An arginine on a loop, next to an asparagine, lay at the center of this antibody's site on the S1 motif domain of polyribonucleotide nucleotidyltransferase from Mycolicibacterium smegmatis. All structures and binding effects described here were predicted, and none were measured.

Target sequence: GERFLGTVVKTTDFGAFVSLLPGRDGLVHISKLGKGKRIAKVEDVVKVGDKLRVEIADIDNRGKISLVLV

Starting Fv: VH: EVQLVQSGAEVKKPGASVKVSCKASGYTFTDASIHWVRQAPGQGLEWIGGIFLFIGKTVYRRKFQGRVTMTADTSTSTVYMELSSLRSEDTAVYYCARTDVDYPYDVWGQGTLVTVSS VL: DVQVTQSPSSLSASVGDRVTITCRSSQSLIDLFGELELSWYLHKPGKAPQLLIYEASKRFSGVPDRFSGSGSGTDFTLTISSLQPEDFATYYCMQSLKSPATFGQGTKVEIK

Numbering ran sequentially along each chain, with no antibody scheme applied. Binder residues are marked heavy or light, and all others belong to the target. Each mutant was made from, and compared with, the best design so far, called the parent.

At the start, heavy CDR3 lay against the arginine, Arg62, while acidic light residues paired with it and with Lys64. Heavy His35, heavy Tyr105 and light CDR3 surrounded Asn61.

The heavy F52Y, V101W and P104Y mutant was predicted to bind far less avidly than the parent. Heavy Phe52 had rested on Ile59, Asn61 and Gly63, and heavy Val101 and Pro104 had flanked Arg62. The mutant could not be placed reliably. Larger side chains may have crowded the target loop, but no single change could be blamed.

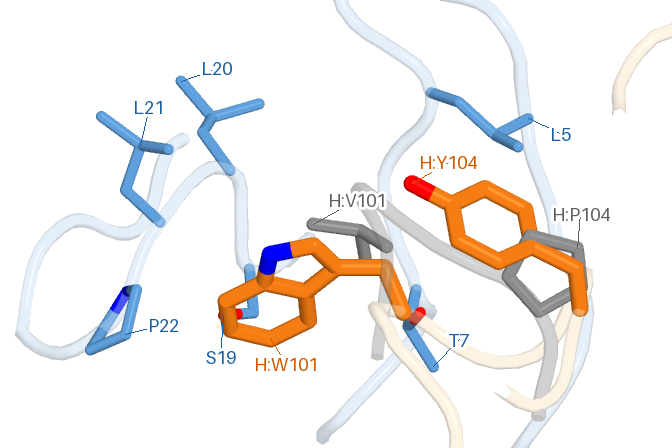
Heavy V101W and P104Y near target Leu5, Leu20 and Leu21, with the old binder overlaid on the new pose, old side chains gray, new ones orange and target residues blue. Dashes in these pictures mark polar contacts in a single prediction; a bond that most other predictions lack is treated as absent in the text.

Heavy F52H with light K98R and P100T greatly improved predicted affinity, and this mutant became the parent. Heavy His52 still lay against Ile59 and Asn61 and added a hydrogen bond to the Asp60 backbone, which phenylalanine cannot offer. Light Arg98 bonded to Asn61 backbone to backbone, while light Thr100 stayed peripheral. The unchanged light Glu35 gained salt bridges to Arg62 and Lys64. Together, these gains probably outweighed the loss of a light Ser99 hydrogen bond to Asn61.

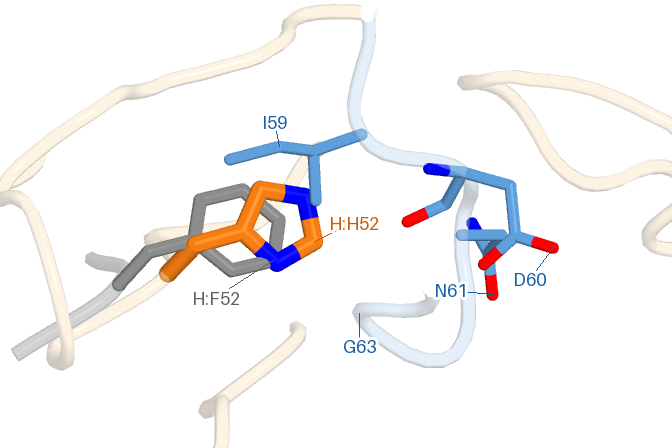
Heavy F52H with target Ile59, Asp60 and Asn61.

With heavy H52I and Y105F and light L36E, the target was expected to be held far more weakly. No trustworthy complex emerged. The heavy changes removed the polar groups that had bonded to Asp60 and Asn61, a plausible cost. Light Leu36 had made no lasting target contact, so glutamate there may have disturbed the binder's own loop.

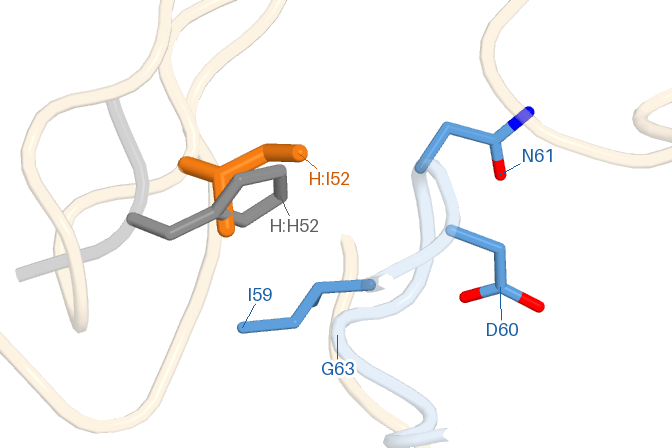
Heavy H52I with target Ile59, Asp60 and Asn61.

The mutant carrying heavy H35T and D100S and light E55W was modelled as binding far less avidly. Its position on the target was uncertain. Heavy His35 had bonded to the Asn61 backbone and light Glu55 had formed a salt bridge with Arg62, which heavy Asp100 only grazed. A shorter threonine and a bulky, uncharged tryptophan probably could not fill those roles.

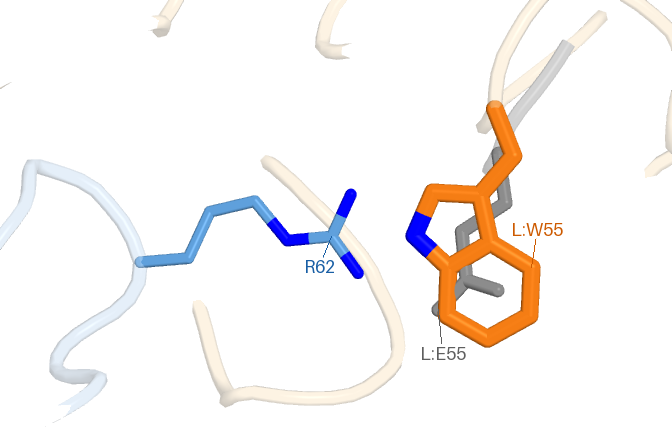
Light E55W with target Arg62.

Heavy D100T and Y103H with light L32D improved computed affinity and were carried forward. Both heavy positions still only brushed Arg62, and light Asp32 leaned on His29 as leucine had. The contacts did not explain the gain.

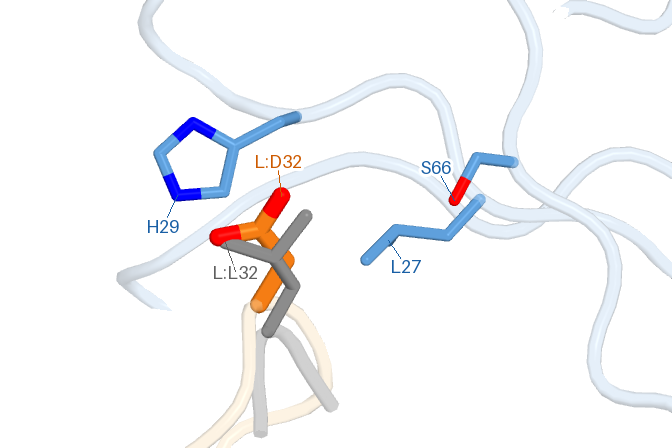
Light L32D with target Leu27, His29 and Ser66.

With heavy V101Q and light D32G and T100N, the predicted hold was about equally tight, so the parent stayed. Heavy Gln101 kept its backbone bonds to Arg62 and added a hydrogen bond to the Gly63 backbone. However, light Gly32 largely let go of His29, and heavy Asp102 lost its backbone bond to Arg62. Gains and losses may have cancelled.

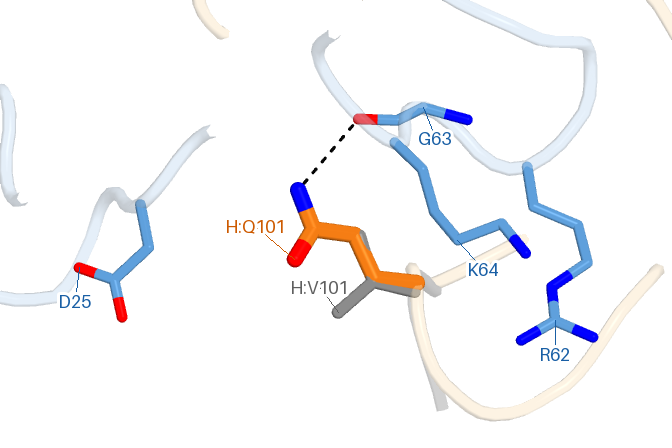
Heavy V101Q with target Arg62, Gly63 and Lys64.

The mutant combining heavy F54E with light E35Q and R98Y was expected to bind less avidly. Heavy Phe54 had covered Leu21, Arg24 and Ile65, whereas glutamate reached only Arg24. Light Gln35 replaced the salt bridges to Arg62 and Lys64 with hydrogen bonds, and light Tyr98 kept the backbone bond to Asn61. Lost hydrophobic contact and lost charge pairing were both plausible causes.

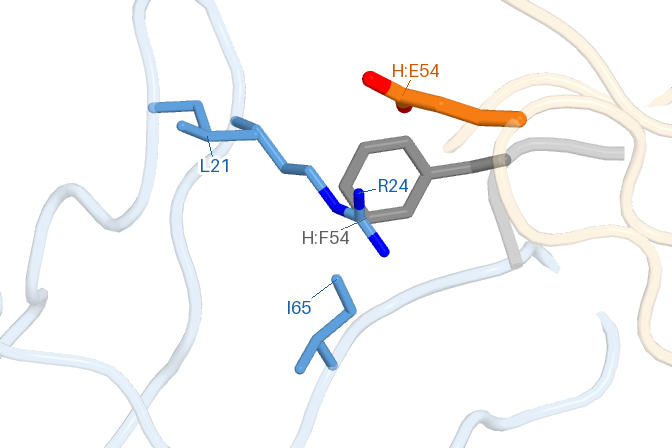
Heavy F54E with target Leu21, Arg24 and Ile65.

Heavy T99W with light D32K sharply weakened predicted affinity. Heavy Thr99 had sat against Arg62 and light Asp32 against His29, but the mutant gave no dependable structure. Tryptophan may have been too large beside the arginine, though the charge reversal could also have contributed.

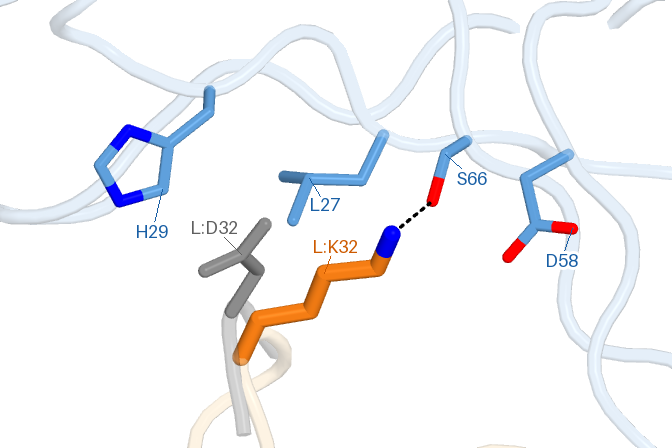
Light D32K with target Leu27, His29 and Ser66.

With heavy H35R and T99Q and light S99L, the modelled hold was far weaker. Heavy Arg35 still bonded to the Asn61 backbone but no longer nestled against that residue. Heavy Gln99 gained a bond to the Arg62 backbone, and light Leu99 kept its backbone bond to Asn61. Nearby, heavy His52 lost Asp60 and Asn61, and heavy Pro104 lost Arg62, suggesting that the longer side chains spoiled the fit around the loop.

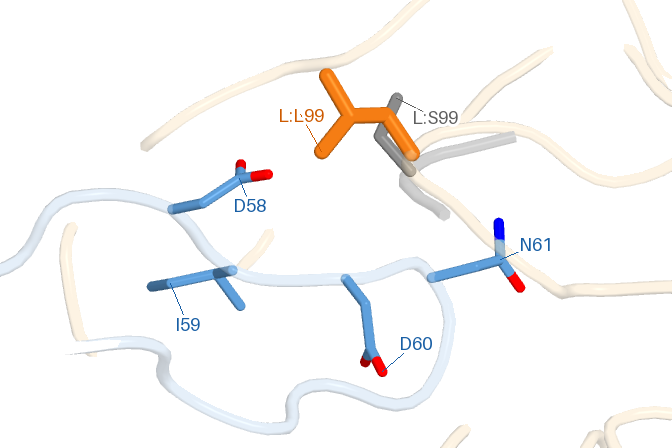
Light S99L with target Asp58, Asp60 and Asn61.

The heavy T30I and T99A mutant was predicted to bind much as the parent did and was not kept. Heavy Ile30 preserved a backbone bond to Arg24, while heavy Ala99 drew back from Arg62. Light Arg98 gained a salt bridge to Asp58, which may have compensated. Heavy position 99 seemed to tolerate shrinking better than growing.

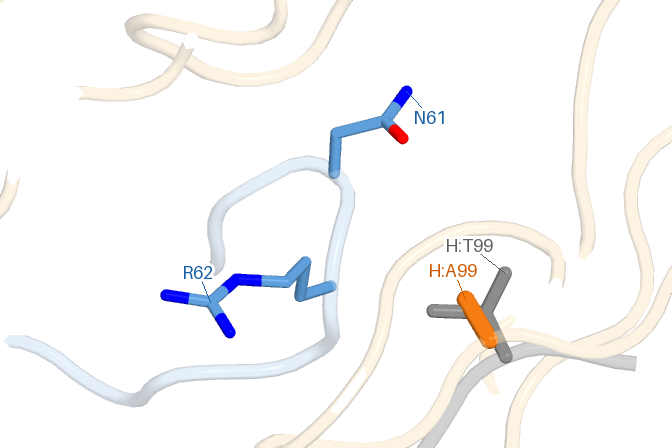
Heavy T99A with target Asn61 and Arg62.

Heavy H52L and K57V weakened computed affinity. Heavy Leu52 retained Ile59 but lost Asn61 and the bond to Asp60, and heavy Ile55 slipped off Ile59. Heavy Lys57 had only skimmed the target, so the loss of histidine's flat, polar ring was the likelier cause.

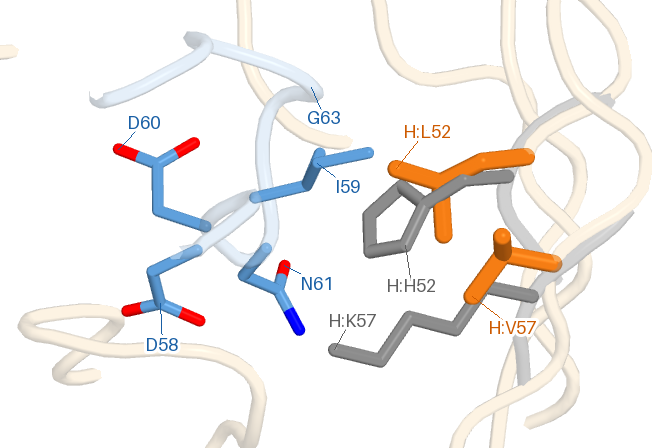
Heavy H52L and K57V with target Asp58, Ile59, Asp60 and Asn61.

With heavy V101T and light R98G, the target was expected to be held about equally tightly, and the parent remained. Threonine, similar in shape to valine, preserved the contacts with Arg62, Gly63 and Lys64. Light Gly98 still bonded to Asn61. Both positions made their hydrogen bonds through the backbone, which probably explained the tolerance.

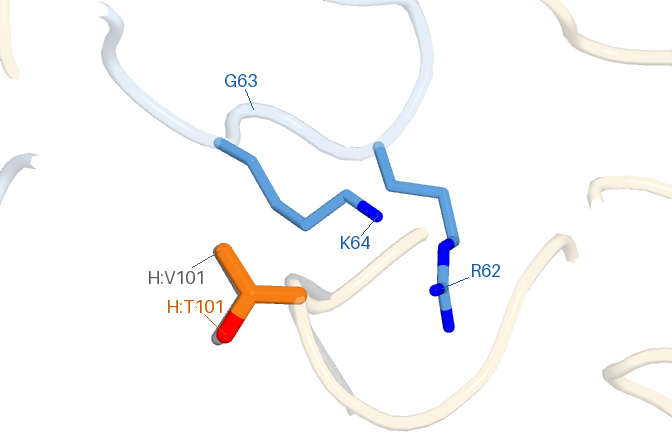
Heavy V101T with target Arg62, Gly63 and Lys64.

The heavy K57G and H103W mutant was computed to bind about as well as the parent and was set aside. Neither position had much target contact before or after. Heavy His52 lost Asp60 and Asn61, while heavy Ile55 gained Ile56 and Ile65, so hydrophobic contact may have made up for the histidine's bond.

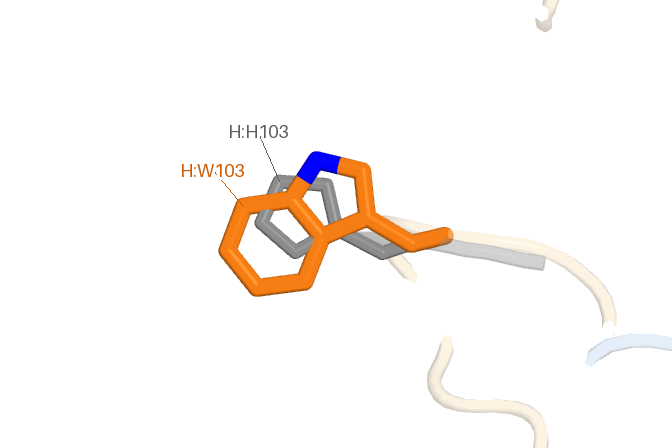
Heavy H103W, with no target residue near enough to draw.

Heavy K57R with light F33Y and E35D left predicted affinity essentially as it was, and the parent stood. Light Tyr33 stayed on Phe17, Leu27 and Lys64, and its new bond to the Ile65 backbone brought no evident net benefit. Light Asp35 kept the salt bridges, suggesting that charge mattered more than length there. Heavy Arg57 remained at the fringe.

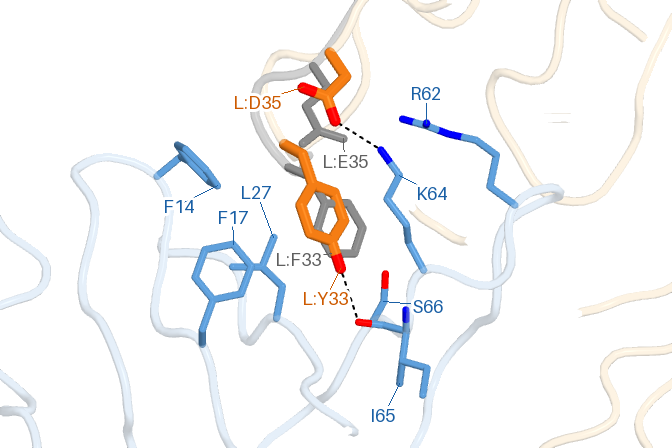
Light F33Y and E35D with target Phe17, Leu27, Arg62, Lys64 and Ile65.

With heavy F54Y and D102L and light S99D, the predicted hold was weaker. Heavy Tyr54 and Leu102 kept their predecessors' contacts, though heavy Thr30 lost its bond to Arg24. Light Asp99 still bonded to Asn61 but brought a negative charge close to Asp58, so repulsion may have contributed.

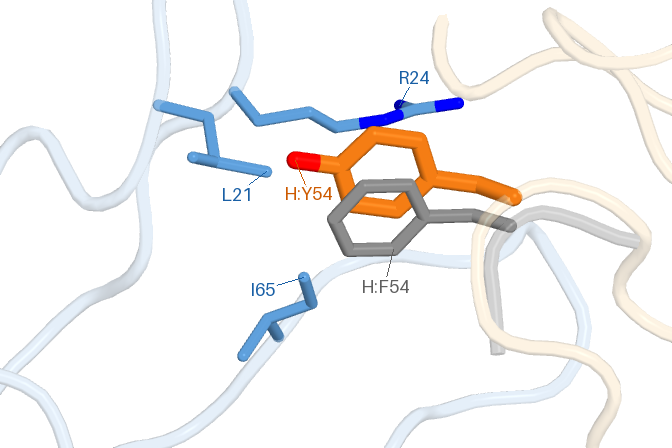
Heavy F54Y with target Leu21, Arg24 and Ile65.

The heavy K57R and light G34N mutant was expected to bind more avidly and became the parent. Light Asn34 settled against Phe14, which glycine had scarcely reached. Heavy Arg57 only brushed Gly1, Glu2, Ile56 and Ile59, and it had already appeared in a neutral mutant. The Phe14 contact was therefore the likelier source of the gain, although neither change was tried alone.

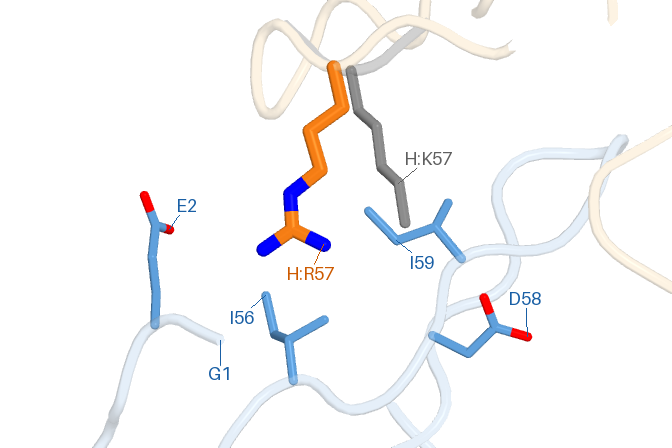
Heavy K57R with target Gly1, Glu2, Ile56 and Ile59.

Light E35W, T100N and A101G weakened modelled affinity. Light Trp35 lay against Arg62 and Lys64 but could not pair with their charges, and the other changed positions stayed marginal to Asn61. As with glutamine at light position 35, losing the acid was a likely cost, here despite a new salt bridge between heavy Arg57 and target Glu2.

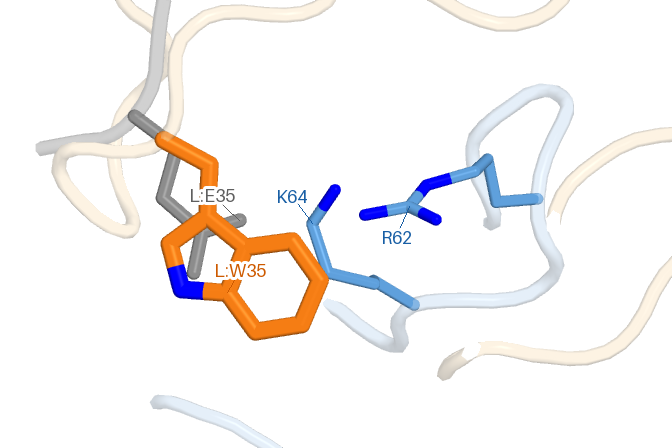
Light E35W with target Arg62 and Lys64.

With heavy S33A and light D32L and R98G, the computed hold was about equally tight, and the changes were dropped. Heavy Ala33 made no stable contact, light Leu32 rested on His29, and light Gly98 kept its backbone bond. Heavy His35 and His52 lost their hydrogen bonds, perhaps offset by heavy Ile55 reaching Ile56 and light Thr100 bonding to Asn61. Aspartate thus seemed dispensable at light position 32.

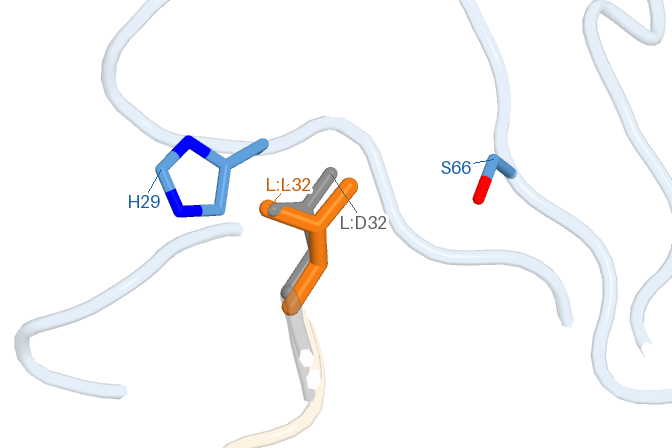
Light D32L with target His29 and Ser66.

Heavy D102E with light N34M left predicted affinity about the same and was not adopted. Heavy Glu102 bonded to Arg62 through its backbone, as aspartate had. Light Met34 still lay on Phe14, suggesting that reaching the ring mattered more than having an amide.

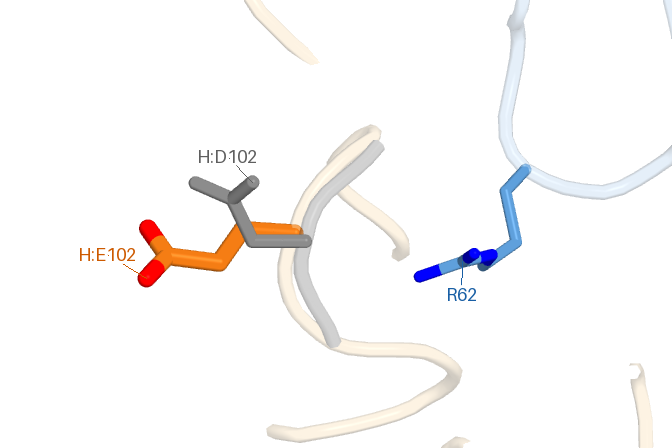
Heavy D102E with target Arg62.

The best design carried heavy F52H, K57R, D100T and Y103H and light L32D, G34N, K98R and P100T. It was predicted to bind far better than the start, with a confidently modelled interface.

Final Fv: VH: EVQLVQSGAEVKKPGASVKVSCKASGYTFTDASIHWVRQAPGQGLEWIGGIHLFIGRTVYRRKFQGRVTMTADTSTSTVYMELSSLRSEDTAVYYCARTTVDHPYDVWGQGTLVTVSS VL: DVQVTQSPSSLSASVGDRVTITCRSSQSLIDDFNELELSWYLHKPGKAPQLLIYEASKRFSGVPDRFSGSGSGTDFTLTISSLQPEDFATYYCMQSLRSTATFGQGTKVEIK

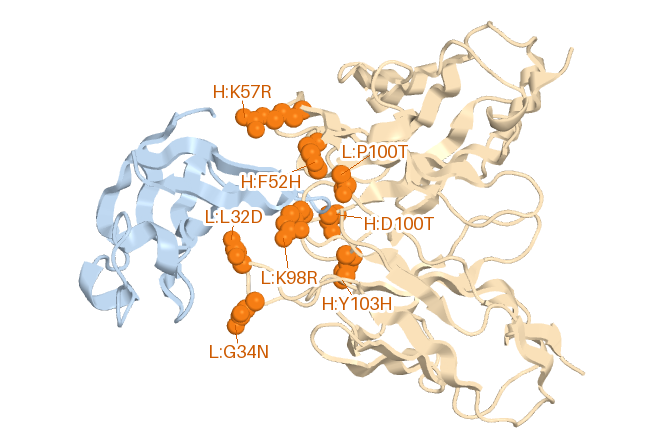
The final complex, with the target pale blue, the binder pale orange and side chains differing from the start as orange spheres.

Because changes always came in groups, the preferences at single positions remained inferences. The predictions favored a close, polar fit around target Asn61 and Arg62, with histidines at heavy 35 and 52, tyrosine at heavy 105 and a small residue at heavy 99. They favored acids facing Arg62 and Lys64, particularly at light 35 and probably light 55. On the flanks, the better designs kept aromatic rings at heavy 54 and light 33, and the best had a side chain reaching Phe14 from light 34. Heavy 101 and light 98 bonded through their backbones and accepted several side chains. The predictions disfavored added bulk around the central loop, aliphatic residues at heavy 52, neutral replacements for those light-chain acids, and negative charge at heavy 54 or beside target Asp58 at light 99.